The surface this nanobody covers on its target, a DUF1330 domain-containing protein from Pseudomonadota, is built from a helical face, several neighboring β-strands and the loops at their ends. It mixes alanines and larger hydrophobic residues with lysines and acidic side chains.

The target sequence is: MTAFFVATSQVKDPEKFAQYGQQAAATLGEYGGELVIKGKFSGNLSGANEHDAVGVIKFPSMSNLQSWYDSPNYQALLPLREQAVFMNISTYAVPE

The starting nanobody sequence is: QLQLVESGGGLVQAGGSLRLSCTASGFDGVMGWFRQGPGKEREFVASISRSGGGTYYADSVKGRFTISRDNAKNTLYLQMNSLKSEDTAVYYCAAIDDWFSFFDEDSQGYDYWGKGTRVTVSS

The two are predicted to dock like this:
């Protein structure tokens, strides 16, 4: 069952955010994570969003997604992430 | 092709105030201020979201500096109050497309930045 996360970002420290993004990207392949799409906030048609960017990463399964998030290599990036960006990460499963 | 032009730097006494401006024609994304003091590495000062609603500050300037933007004028501001000698630096305006940084092995951080404006705080 395909899974994905949706992350929205508001940058704190742009140089550290670039470092985080680069290092985090390197942790995806082992778990089958693939970028689906990313975009820049353009406005609201309904509701409210304060974040400037969004990205969607898919995985072969929710188990792969959770294993990626819990992995030592990704977890080691959390201190950098906290300095770099305020990021909301929500996960979704695609029903079969 | 985005051009960032800072202004408002100068000499000011400790405890004083200064307002920096940066014009950034046509940019539609995150903007921020950075500074480089004598003999130091460049450091982050403050950032502001596209809408102006989200702001973030380095701990060393919280409560003293205020970042703001006027999107109709394509202008970024940094209001600096209660200045200290430690605030002496060249201040740089920057414009960042933070979507480049989202899980991107080729991320470079900055897309655009200005030439800087010098602030000197005398004691």
């Amino acid at each position: 069952m395909t899974a994905f996360f949706v992350a929205t970002s508001q940058v704190k420290d742009p140089e550290k955010f670039a470092q985080y993004g680069q290092q985090a990207a390197a942790t995806l392949g082992e778990y089958g994570g693939e970028l689906v799409i990313k975009g820049k906030f353009s406005g609201n048609l309904s509701g409210a969003n304060e974040h400037d960017a969004v990205g969607v990463i898919k995985f072969p399964s929710m188990s792969n997604l959770q294993s990626w998030y819990d992995s030592p290599n990704y977890q080691a990036l959390l201190p950098l992430r906290e300095q770099a960006v305020f990021m909301n990460i929500s996960t979704y499963a695609v029903p079969e | 092709q985005l051009q960032l032009v800072e202004s408002g730097g100068g000499l000011v006494q400790a405890g004083g105030s200064l307002r920096l401006s940066c014009t950034a024609s046509g940019f539609d994304g995150v903007m921020g201020w950075f500074r480089q003091g004598p003999g130091k590495e460049r450091e982050f000062v403050a950032s502001i979201s596209r809408s102006g609603g989200g702001t973030y500050y380095a701990d060393s300037v919280k409560g003293r500096f205020t970042i703001s933007r006027d999107n109709a004028k394509n202008t970024l501001y940094l209001q600096m109050n209660s200045l200290k000698s430690e605030d002496t630096a060249v201040y740089y305006c920057a414009a960042i497309d933070d979507w480049f940084s989202f899980f991107d092995e080729d991320s470079q951080g900055y897309d655009y930045w200005g030439k800087g404006t010098r602030v000197t705080v005398s004691s």

Residues are numbered sequentially along each chain, not by an antibody scheme. All structures and outcomes here come from computation, not from experiment. Each variant is made from, and compared with, the parent sequence, meaning the best design up to that point.

Carrying D98L/F102K/E105D, the binder is predicted to interact more weakly with the target than the parent sequence does. All three changes lie in CDR3, the long third binding loop: an acid becomes hydrophobic, an aromatic ring gives way to a positive charge, and another acid shortens. Neither design can be placed reliably on the target, so contacts cannot explain the loss.

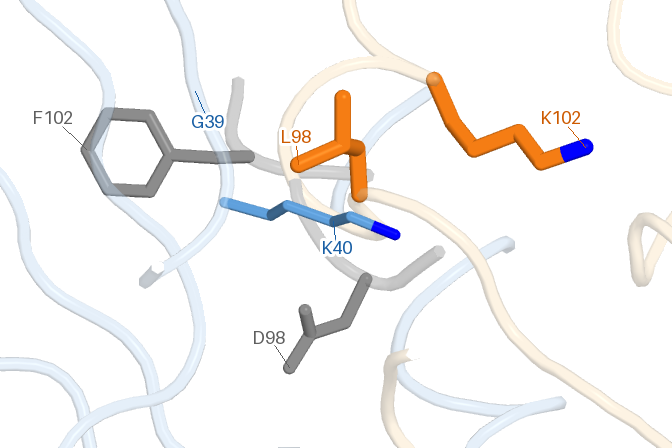
F102K and D98L near target Gly39 and Lys40, with the old binder laid onto the new pose, old side chains in gray, new ones in orange and target residues in blue. Here and below, any dashes link polar atoms that lie close in one sampled model; a bond that most other predictions lack is treated as absent in the text.

The F103V/D104F variant's predicted affinity for the target decreases. In effect, an aromatic ring moves one step along CDR3, leaving a valine behind and replacing a negative charge. The binding geometry is still uncertain, and the starting sequence remains the parent.

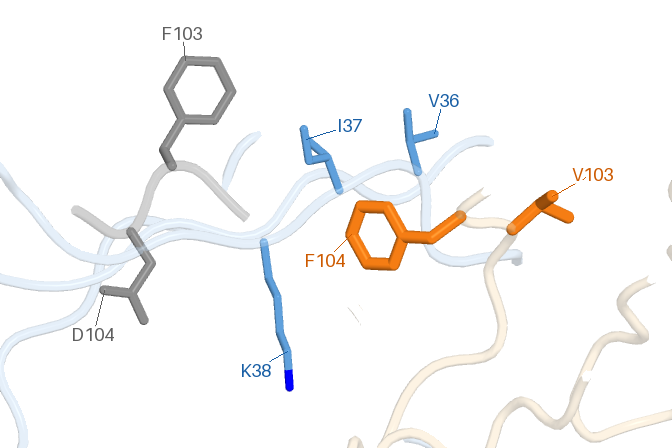
F103V and D104F near target Val36, Ile37 and Lys38, with the old binder laid onto the new pose.

With G29A, computed affinity stays about the same. The change adds a methyl group in CDR1, where it should restrict the backbone somewhat. There is no trustworthy pose from which to read contacts, and the alanine is not kept.

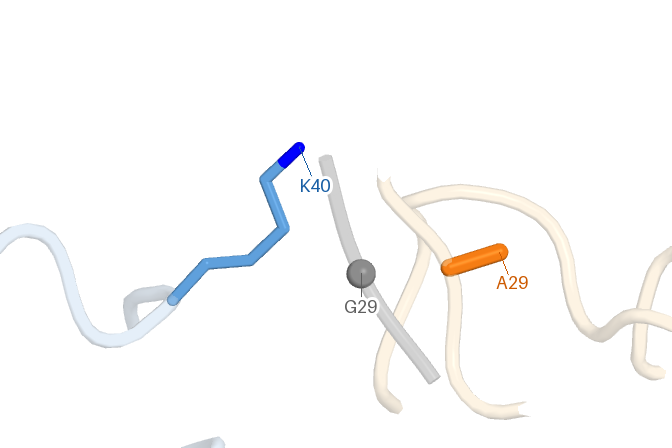
G29A shown with target Lys40.

Next to the parent sequence, the R50V/F100N variant is predicted to bind better. The binder now has a pose that can be interpreted. Its Val50, in CDR2, grazes target Asp52, and its Asn100, in CDR3, makes a backbone hydrogen bond to target Lys38. Shedding two bulky side chains may let the loops settle against the strands, although the two effects cannot be separated. Both changes are carried forward.

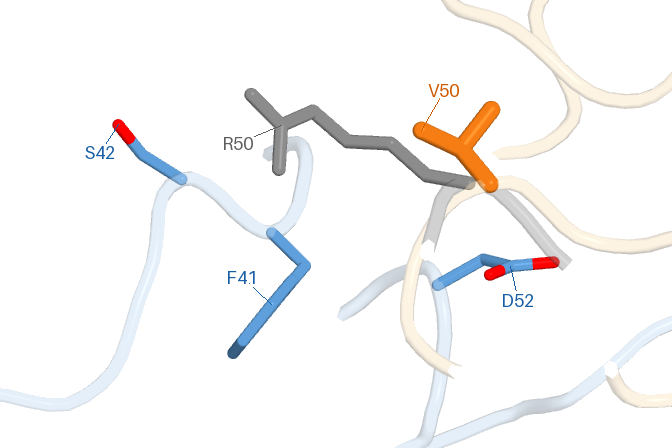
R50V beside target Phe41, Ser42 and Asp52.

Carrying S51R/D104N, the binder forms a stronger modelled interaction than the parent sequence. Ser51 only brushes target Glu50 and Asp52. The longer Arg51 lies against target Phe41 and Glu50, hydrogen-bonds to the backbone of Asn49, Glu50 and His51, and forms a salt bridge with Asp52, a natural match for this acidic stretch. Binder Asn104 keeps the aspartate's backbone-to-backbone hydrogen bond with target Gly21, while binder Ser101 gains contact with target Ala18. This becomes the parent sequence.

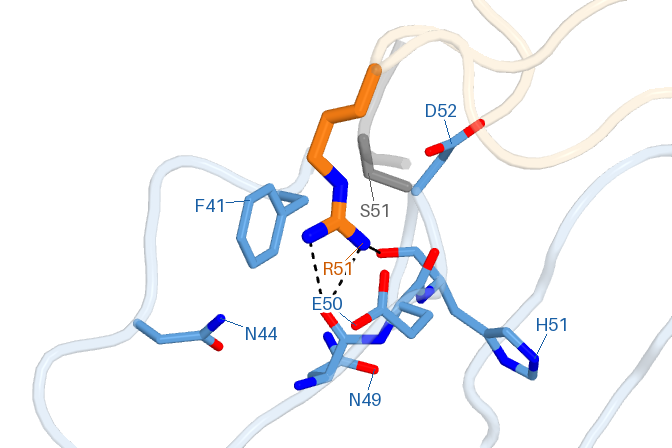
S51R among target Phe41, Asn44, Asn49, Glu50, His51 and Asp52.

The R51F/F103Y variant's predicted affinity falls. Phe51 still meets target Phe41 but cannot supply arginine's hydrogen bonds or salt bridge. In the parent, binder Phe103 occupies a hydrophobic pocket formed by target Phe5, Tyr20, Ala24, Ala25, Leu28, Ile57 and Trp68. Tyrosine there adds a hydrogen bond to Tyr20 but loses Trp68, and binder Phe102 loses target Leu35. Either change could be responsible, and neither is kept.

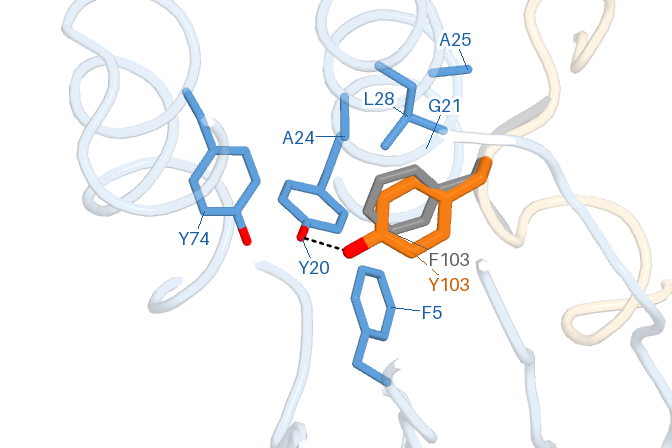
F103Y surrounded by target Phe5, Tyr20, Ala24, Ala25, Leu28 and Tyr74.

With Y110L, computed affinity improves. Near the end of CDR3, tyrosine and leucine both rest against target Pro14 and Glu15, at the start of a helix. Elsewhere, binder Ser107 gains a hydrogen bond to the backbone of target Ala18, while binder Ser101 loses its contact with that residue. The smaller side chain may let the loop sit more comfortably along the helix. Leu110 joins the parent sequence.

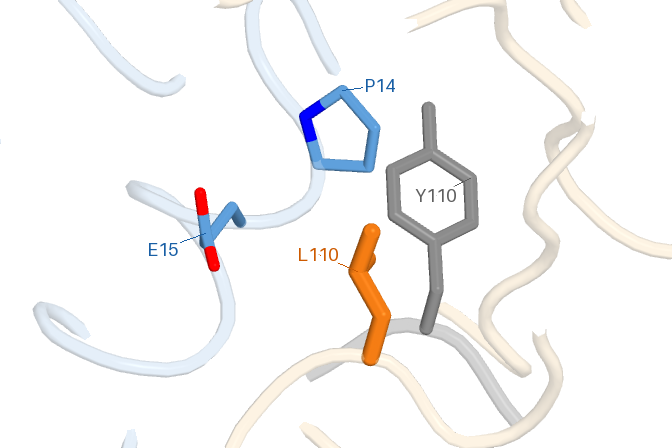
Y110L beside target Pro14 and Glu15.

Compared with the parent sequence, the R51Q/W99V/G109V variant is expected to bind better. Gln51 retains target Phe41 and the hydrogen bond to the Asn49 backbone, but gives up arginine's other contacts. Val99 covers the same target strand as tryptophan, Lys38 through Lys40, and adds a backbone hydrogen bond to Lys38, consistent with valine's liking for extended conformations. Val109 reaches target Glu15, whereas glycine only skims Ala18.

The neighbors adjust too: binder Val30 moves from target Val11 to Asp52, and binder Ser101 regains target Ala18. Binder Asp97 loses its salt bridge to target Lys40, and binder Glu105 its backbone hydrogen bond to target Gln22. A design can thus improve while losing salt bridges. All three changes go forward, with the credit undivided.

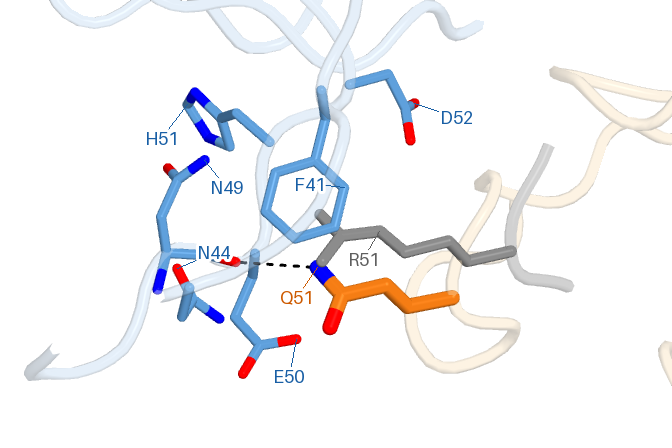
R51Q among target Phe41, Asn44, Asn49, Glu50, His51 and Asp52.

Carrying F102M, the binder forms a predicted interaction that roughly matches that of the parent sequence. Phe102 nestles among target Ala7, Leu35, Lys38, Gly55, Ile57 and Met87. Methionine keeps Ala7 and the backbone hydrogen bond to Lys38, but otherwise turns to target Phe17, Ala53 and Val54. Binder Glu105 recovers its bond to target Gln22, while binder Phe103 loses target Tyr20. This region seems able to accommodate a flexible hydrophobic chain as well as a ring. Phe102 stays.

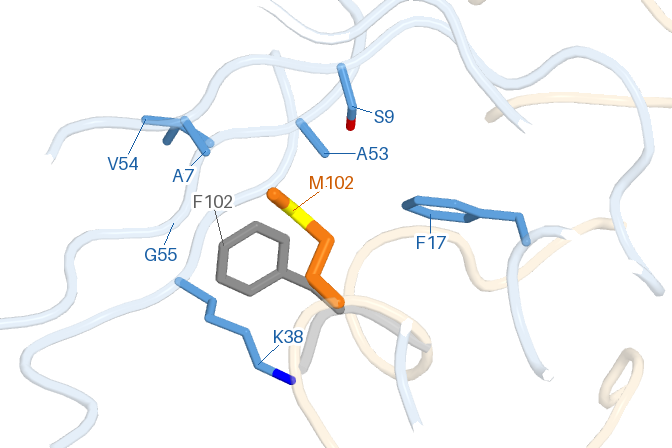
F102M with target Ala7, Phe17, Lys38, Ala53, Val54 and Gly55.

The S107R/V109W variant's modelled affinity is essentially maintained. Arg107 trades serine's backbone hydrogen bond to target Gln22 for packing along Ala18, Gln19 and Gln22. Trp109 spreads beyond target Glu15 onto Pro14 and Ala18, but binder Glu105 comes away from target Ala25 and Ala26. Gains on one part of the helix may cancel losses on another, and the parent sequence is unchanged.

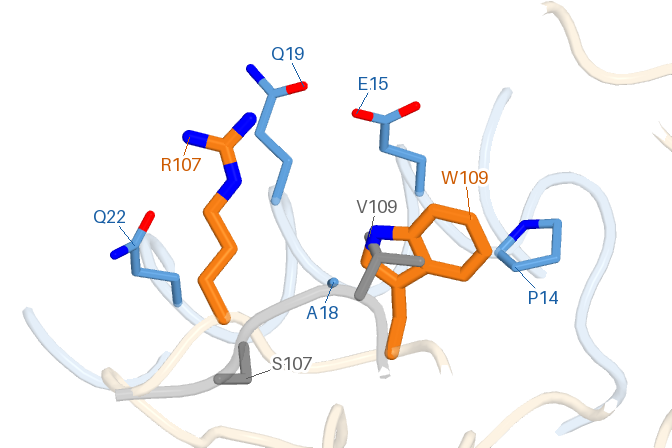
V109W and S107R along target Pro14, Glu15, Ala18, Gln19 and Gln22.

With Q51S/V99F, predicted affinity worsens sharply. The short Ser51 has no lasting contact, forfeiting glutamine's hold on target Phe41 and Asn49. Phe99 reproduces valine's contacts with target Lys38 through Lys40, and binder Glu105 regains its bond to target Gln22. The visible loss is at position 51, but the ring at 99 could carry a cost of its own. Both changes are dropped.

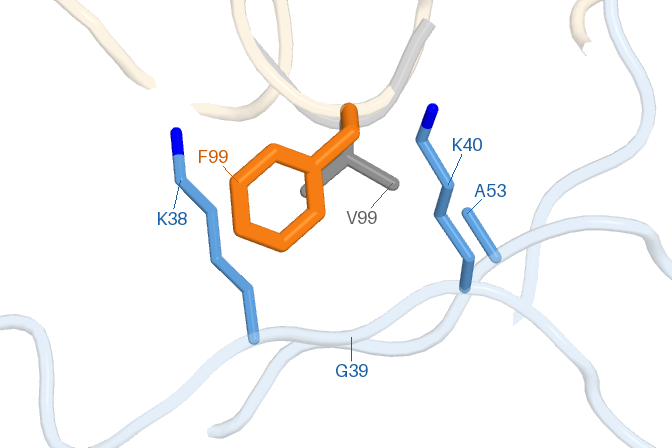
V99F beside target Lys38, Gly39, Lys40 and Ala53.

Next to the parent sequence, the I96E/V99F variant is predicted to bind far worse. At the base of CDR3, Glu96 touches target Pro14 as isoleucine does, but brings a charge to a nonpolar ring that cannot compensate it. Phe99 keeps its backbone bond to target Lys38 while losing packing against that residue. New contacts elsewhere, including binder Leu110 with target Pro14, do not make up the difference. V99F is suspect after two large losses, though neither isolates it.

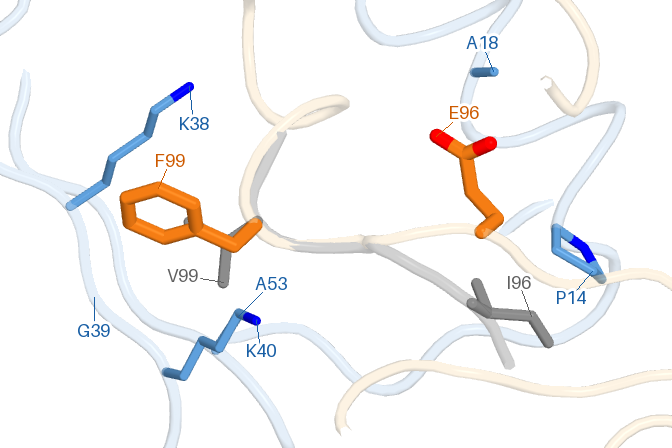
V99F and I96E with target Pro14, Ala18, Lys38, Gly39 and Lys40.

Carrying N100W/E105F, the binder forms a much weaker computed interaction than the parent sequence. Asn100 by now only grazes target Lys38, whereas tryptophan lies across Lys38 through Lys40. Glu105 rests on target Ala25 and Ala26, whereas phenylalanine reaches Ala25, Leu28 and Leu35. Other CDR3 residues gain contacts too, but binder Asp98 leaves target Val11, Phe17 and Asp52. The two large rings may displace the loop, a reminder that added contact need not mean a better fit.

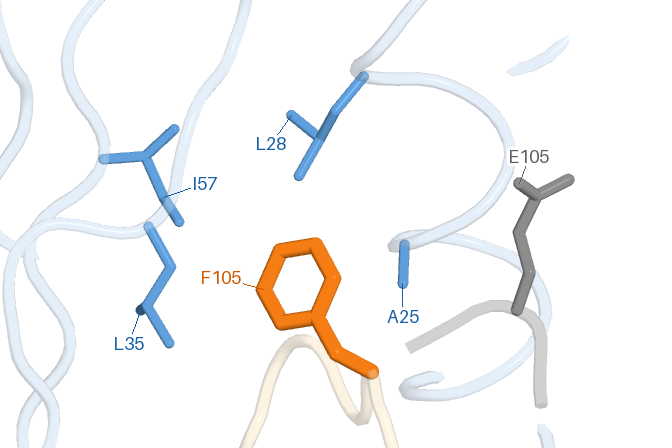
E105F near target Ala25, Leu28, Leu35 and Ile57, with the old binder laid onto the new pose.

The F103Y/N104H variant's predicted affinity drops steeply. Tyr103 keeps target Ala25, Leu28 and Ile57 but loses Phe5, Tyr20, Ala24 and Trp68. His104 lacks asparagine's backbone bond with target Gly21 and makes only glancing contacts. Binder Phe102 and Glu105 also lose packing. Both variants with Tyr103 fare poorly, suggesting that the pocket disfavors a hydroxyl, although each contains a second change.

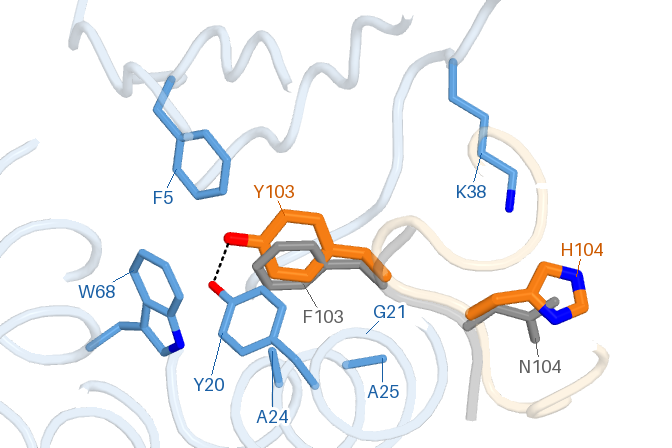
F103Y and N104H with target Phe5, Tyr20, Gly21, Ala24, Ala25, Lys38 and Trp68.

With N104D alone, computed affinity worsens. Aspartate preserves the backbone bond with target Gly21 and even adds a salt bridge to Lys38, so the contacts do not explain the result. One possibility is that stripping water from the carboxylate costs more than the ion pair returns. The comparison suggests that Asn104 contributes to the earlier gain from S51R/D104N, and it stays.

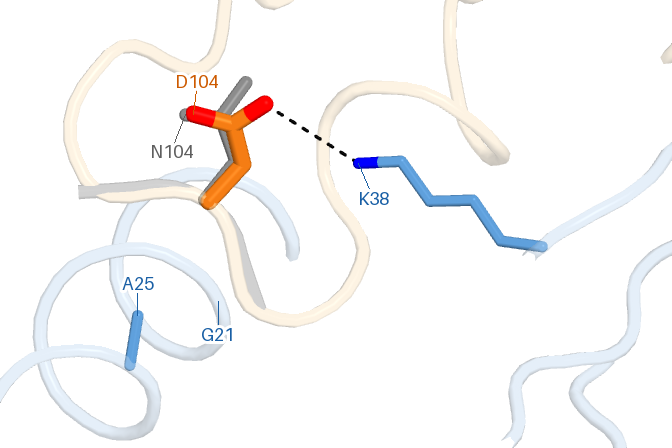
N104D beside target Gly21, Ala25 and Lys38.

Against the parent sequence, the S49I/N104G/S107G variant is expected to bind much worse. In CDR2, Ile49 extends serine's contact with target Gln10 to Phe41, Glu50, His51 and Asp52. Gly104 shifts its backbone bond from target Gly21 to Gln22, and Gly107 loses serine's bond to Gln22. The framework contacts move as well: binder Phe44 exchanges target Asp13 and Pro14 for Lys12 and Phe86, and binder Ser47 loses its bond to the target Lys12 backbone. A shifted binder and a floppier CDR3 are both plausible causes.

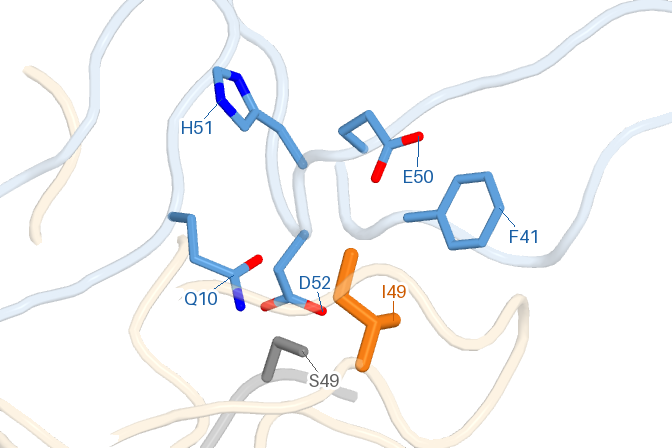
S49I among target Gln10, Phe41, Glu50, His51 and Asp52.

Carrying S101F/N104W, the binder is predicted to interact far more weakly than the parent sequence. Phe101 keeps serine's contact with target Phe17 but swaps Ala18 for Val54, and Trp104 loses the backbone bond with target Gly21. Between them, binder Phe102 loses both target Leu35 and its bond to Lys38, while binder Asp98 loses target Phe17. This part of the loop probably lacks room for both extra rings.

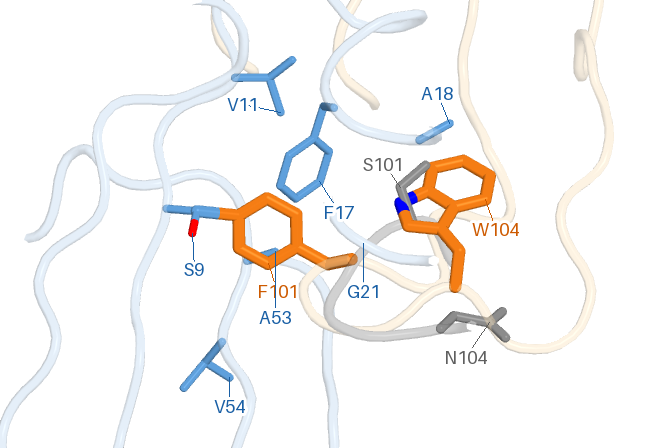
S101F and N104W near target Val11, Phe17, Ala18, Gly21 and Val54, with the old binder laid onto the new pose.

The D98L variant's modelled affinity holds about level. Asp98 sits against target Val11 and Phe17, close to the like charge of Asp52. Leucine removes that repulsion, keeps the packing and extends it to Asp52 and Ala53, while binder Val30 regains target Val11. These contacts look favorable and do not account for the lack of a gain. The change is not kept.

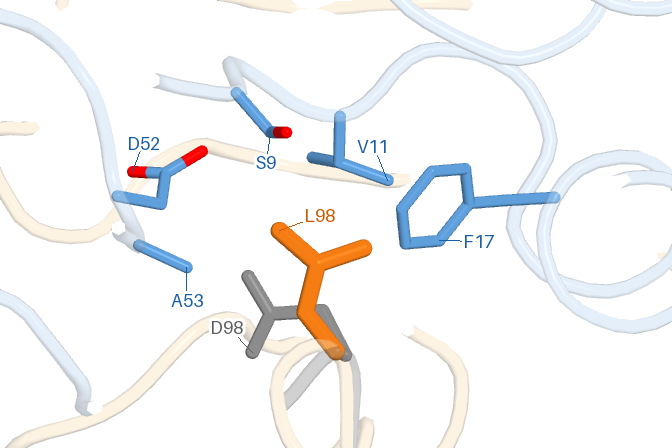
D98L with target Ser9, Val11, Phe17, Asp52 and Ala53.

With V99E/E105M, predicted affinity declines. Glu99 retains valine's contacts with target Lys38 through Lys40, and Met105 retains glutamate's with target Ala25 and Ala26. Binder Asp97 recovers its salt bridge to target Lys40, but binder Phe102 loses its backbone bond to target Lys38. That exchange may be unfavorable, though neither change can be singled out.

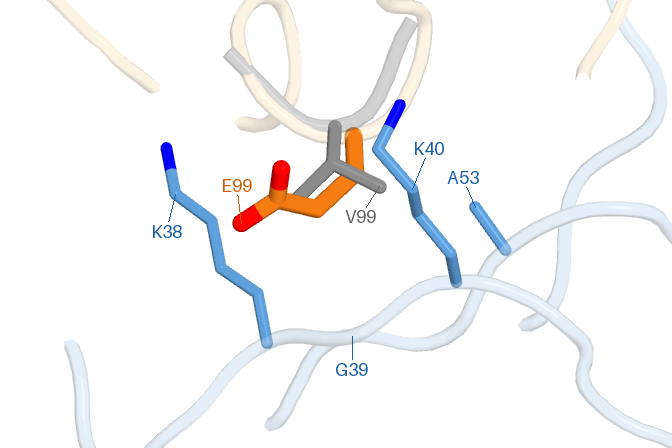
V99E beside target Lys38, Gly39, Lys40 and Ala53.

The best design overall is therefore the parent sequence established by R51Q/W99V/G109V. It differs from the start by R50V/S51Q/W99V/F100N/D104N/G109V/Y110L, is predicted to bind far better, and has a confidently modelled interface.

Its sequence is: QLQLVESGGGLVQAGGSLRLSCTASGFDGVMGWFRQGPGKEREFVASISVQGGGTYYADSVKGRFTISRDNAKNTLYLQMNSLKSEDTAVYYCAAIDDVNSFFNEDSQVLDYWGKGTRVTVSS

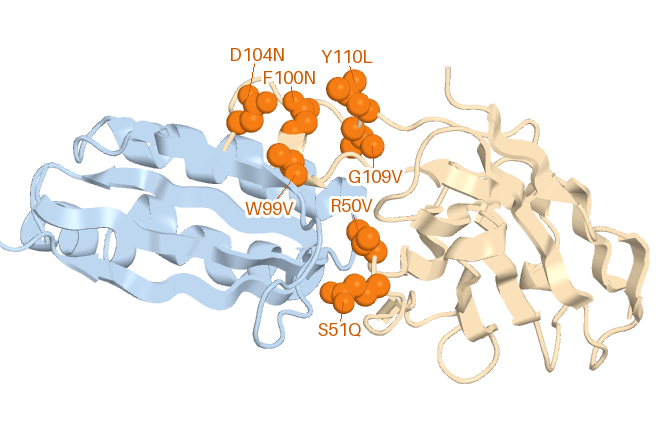
The whole final complex, with the target in pale blue, the binder in pale orange and side chains that differ from the start as orange spheres.

For this target, the predictions favor a CDR3 with a hydrophobic center held in place by backbone hydrogen bonds. Binder Phe103 fills the pocket around target Tyr20, Leu28 and Trp68, while position 102 takes phenylalanine or methionine against the strands. Binder Val99 and Phe102 bond to target Lys38, and binder Asn104 and Ser107 to target Gly21 and Gln22. At 104, neutral asparagine is preferred to aspartate.

Around that center, the favored design sets aliphatic residues at binder positions 96, 109 and 110, near target Pro14 and Glu15, with leucine preferred to tyrosine at 110. In CDR2, it pairs a compact Val50 with a polar residue at 51 long enough to reach target Phe41 and the Asn49 backbone. Binder position 98 accepts aspartate or leucine, and 107 and 109 together tolerate larger residues without predicted benefit.

What to avoid rests mostly on combined changes and is less certain. The predictions disfavor new aromatic bulk at binder positions 99 to 101, 104 and 105, tyrosine at 103, acids at 96 or 99, serine or phenylalanine at 51, and glycines at 104 and 107 alongside a larger residue at 49. They favor preserving the fit of the central loop over collecting extra contacts or salt bridges.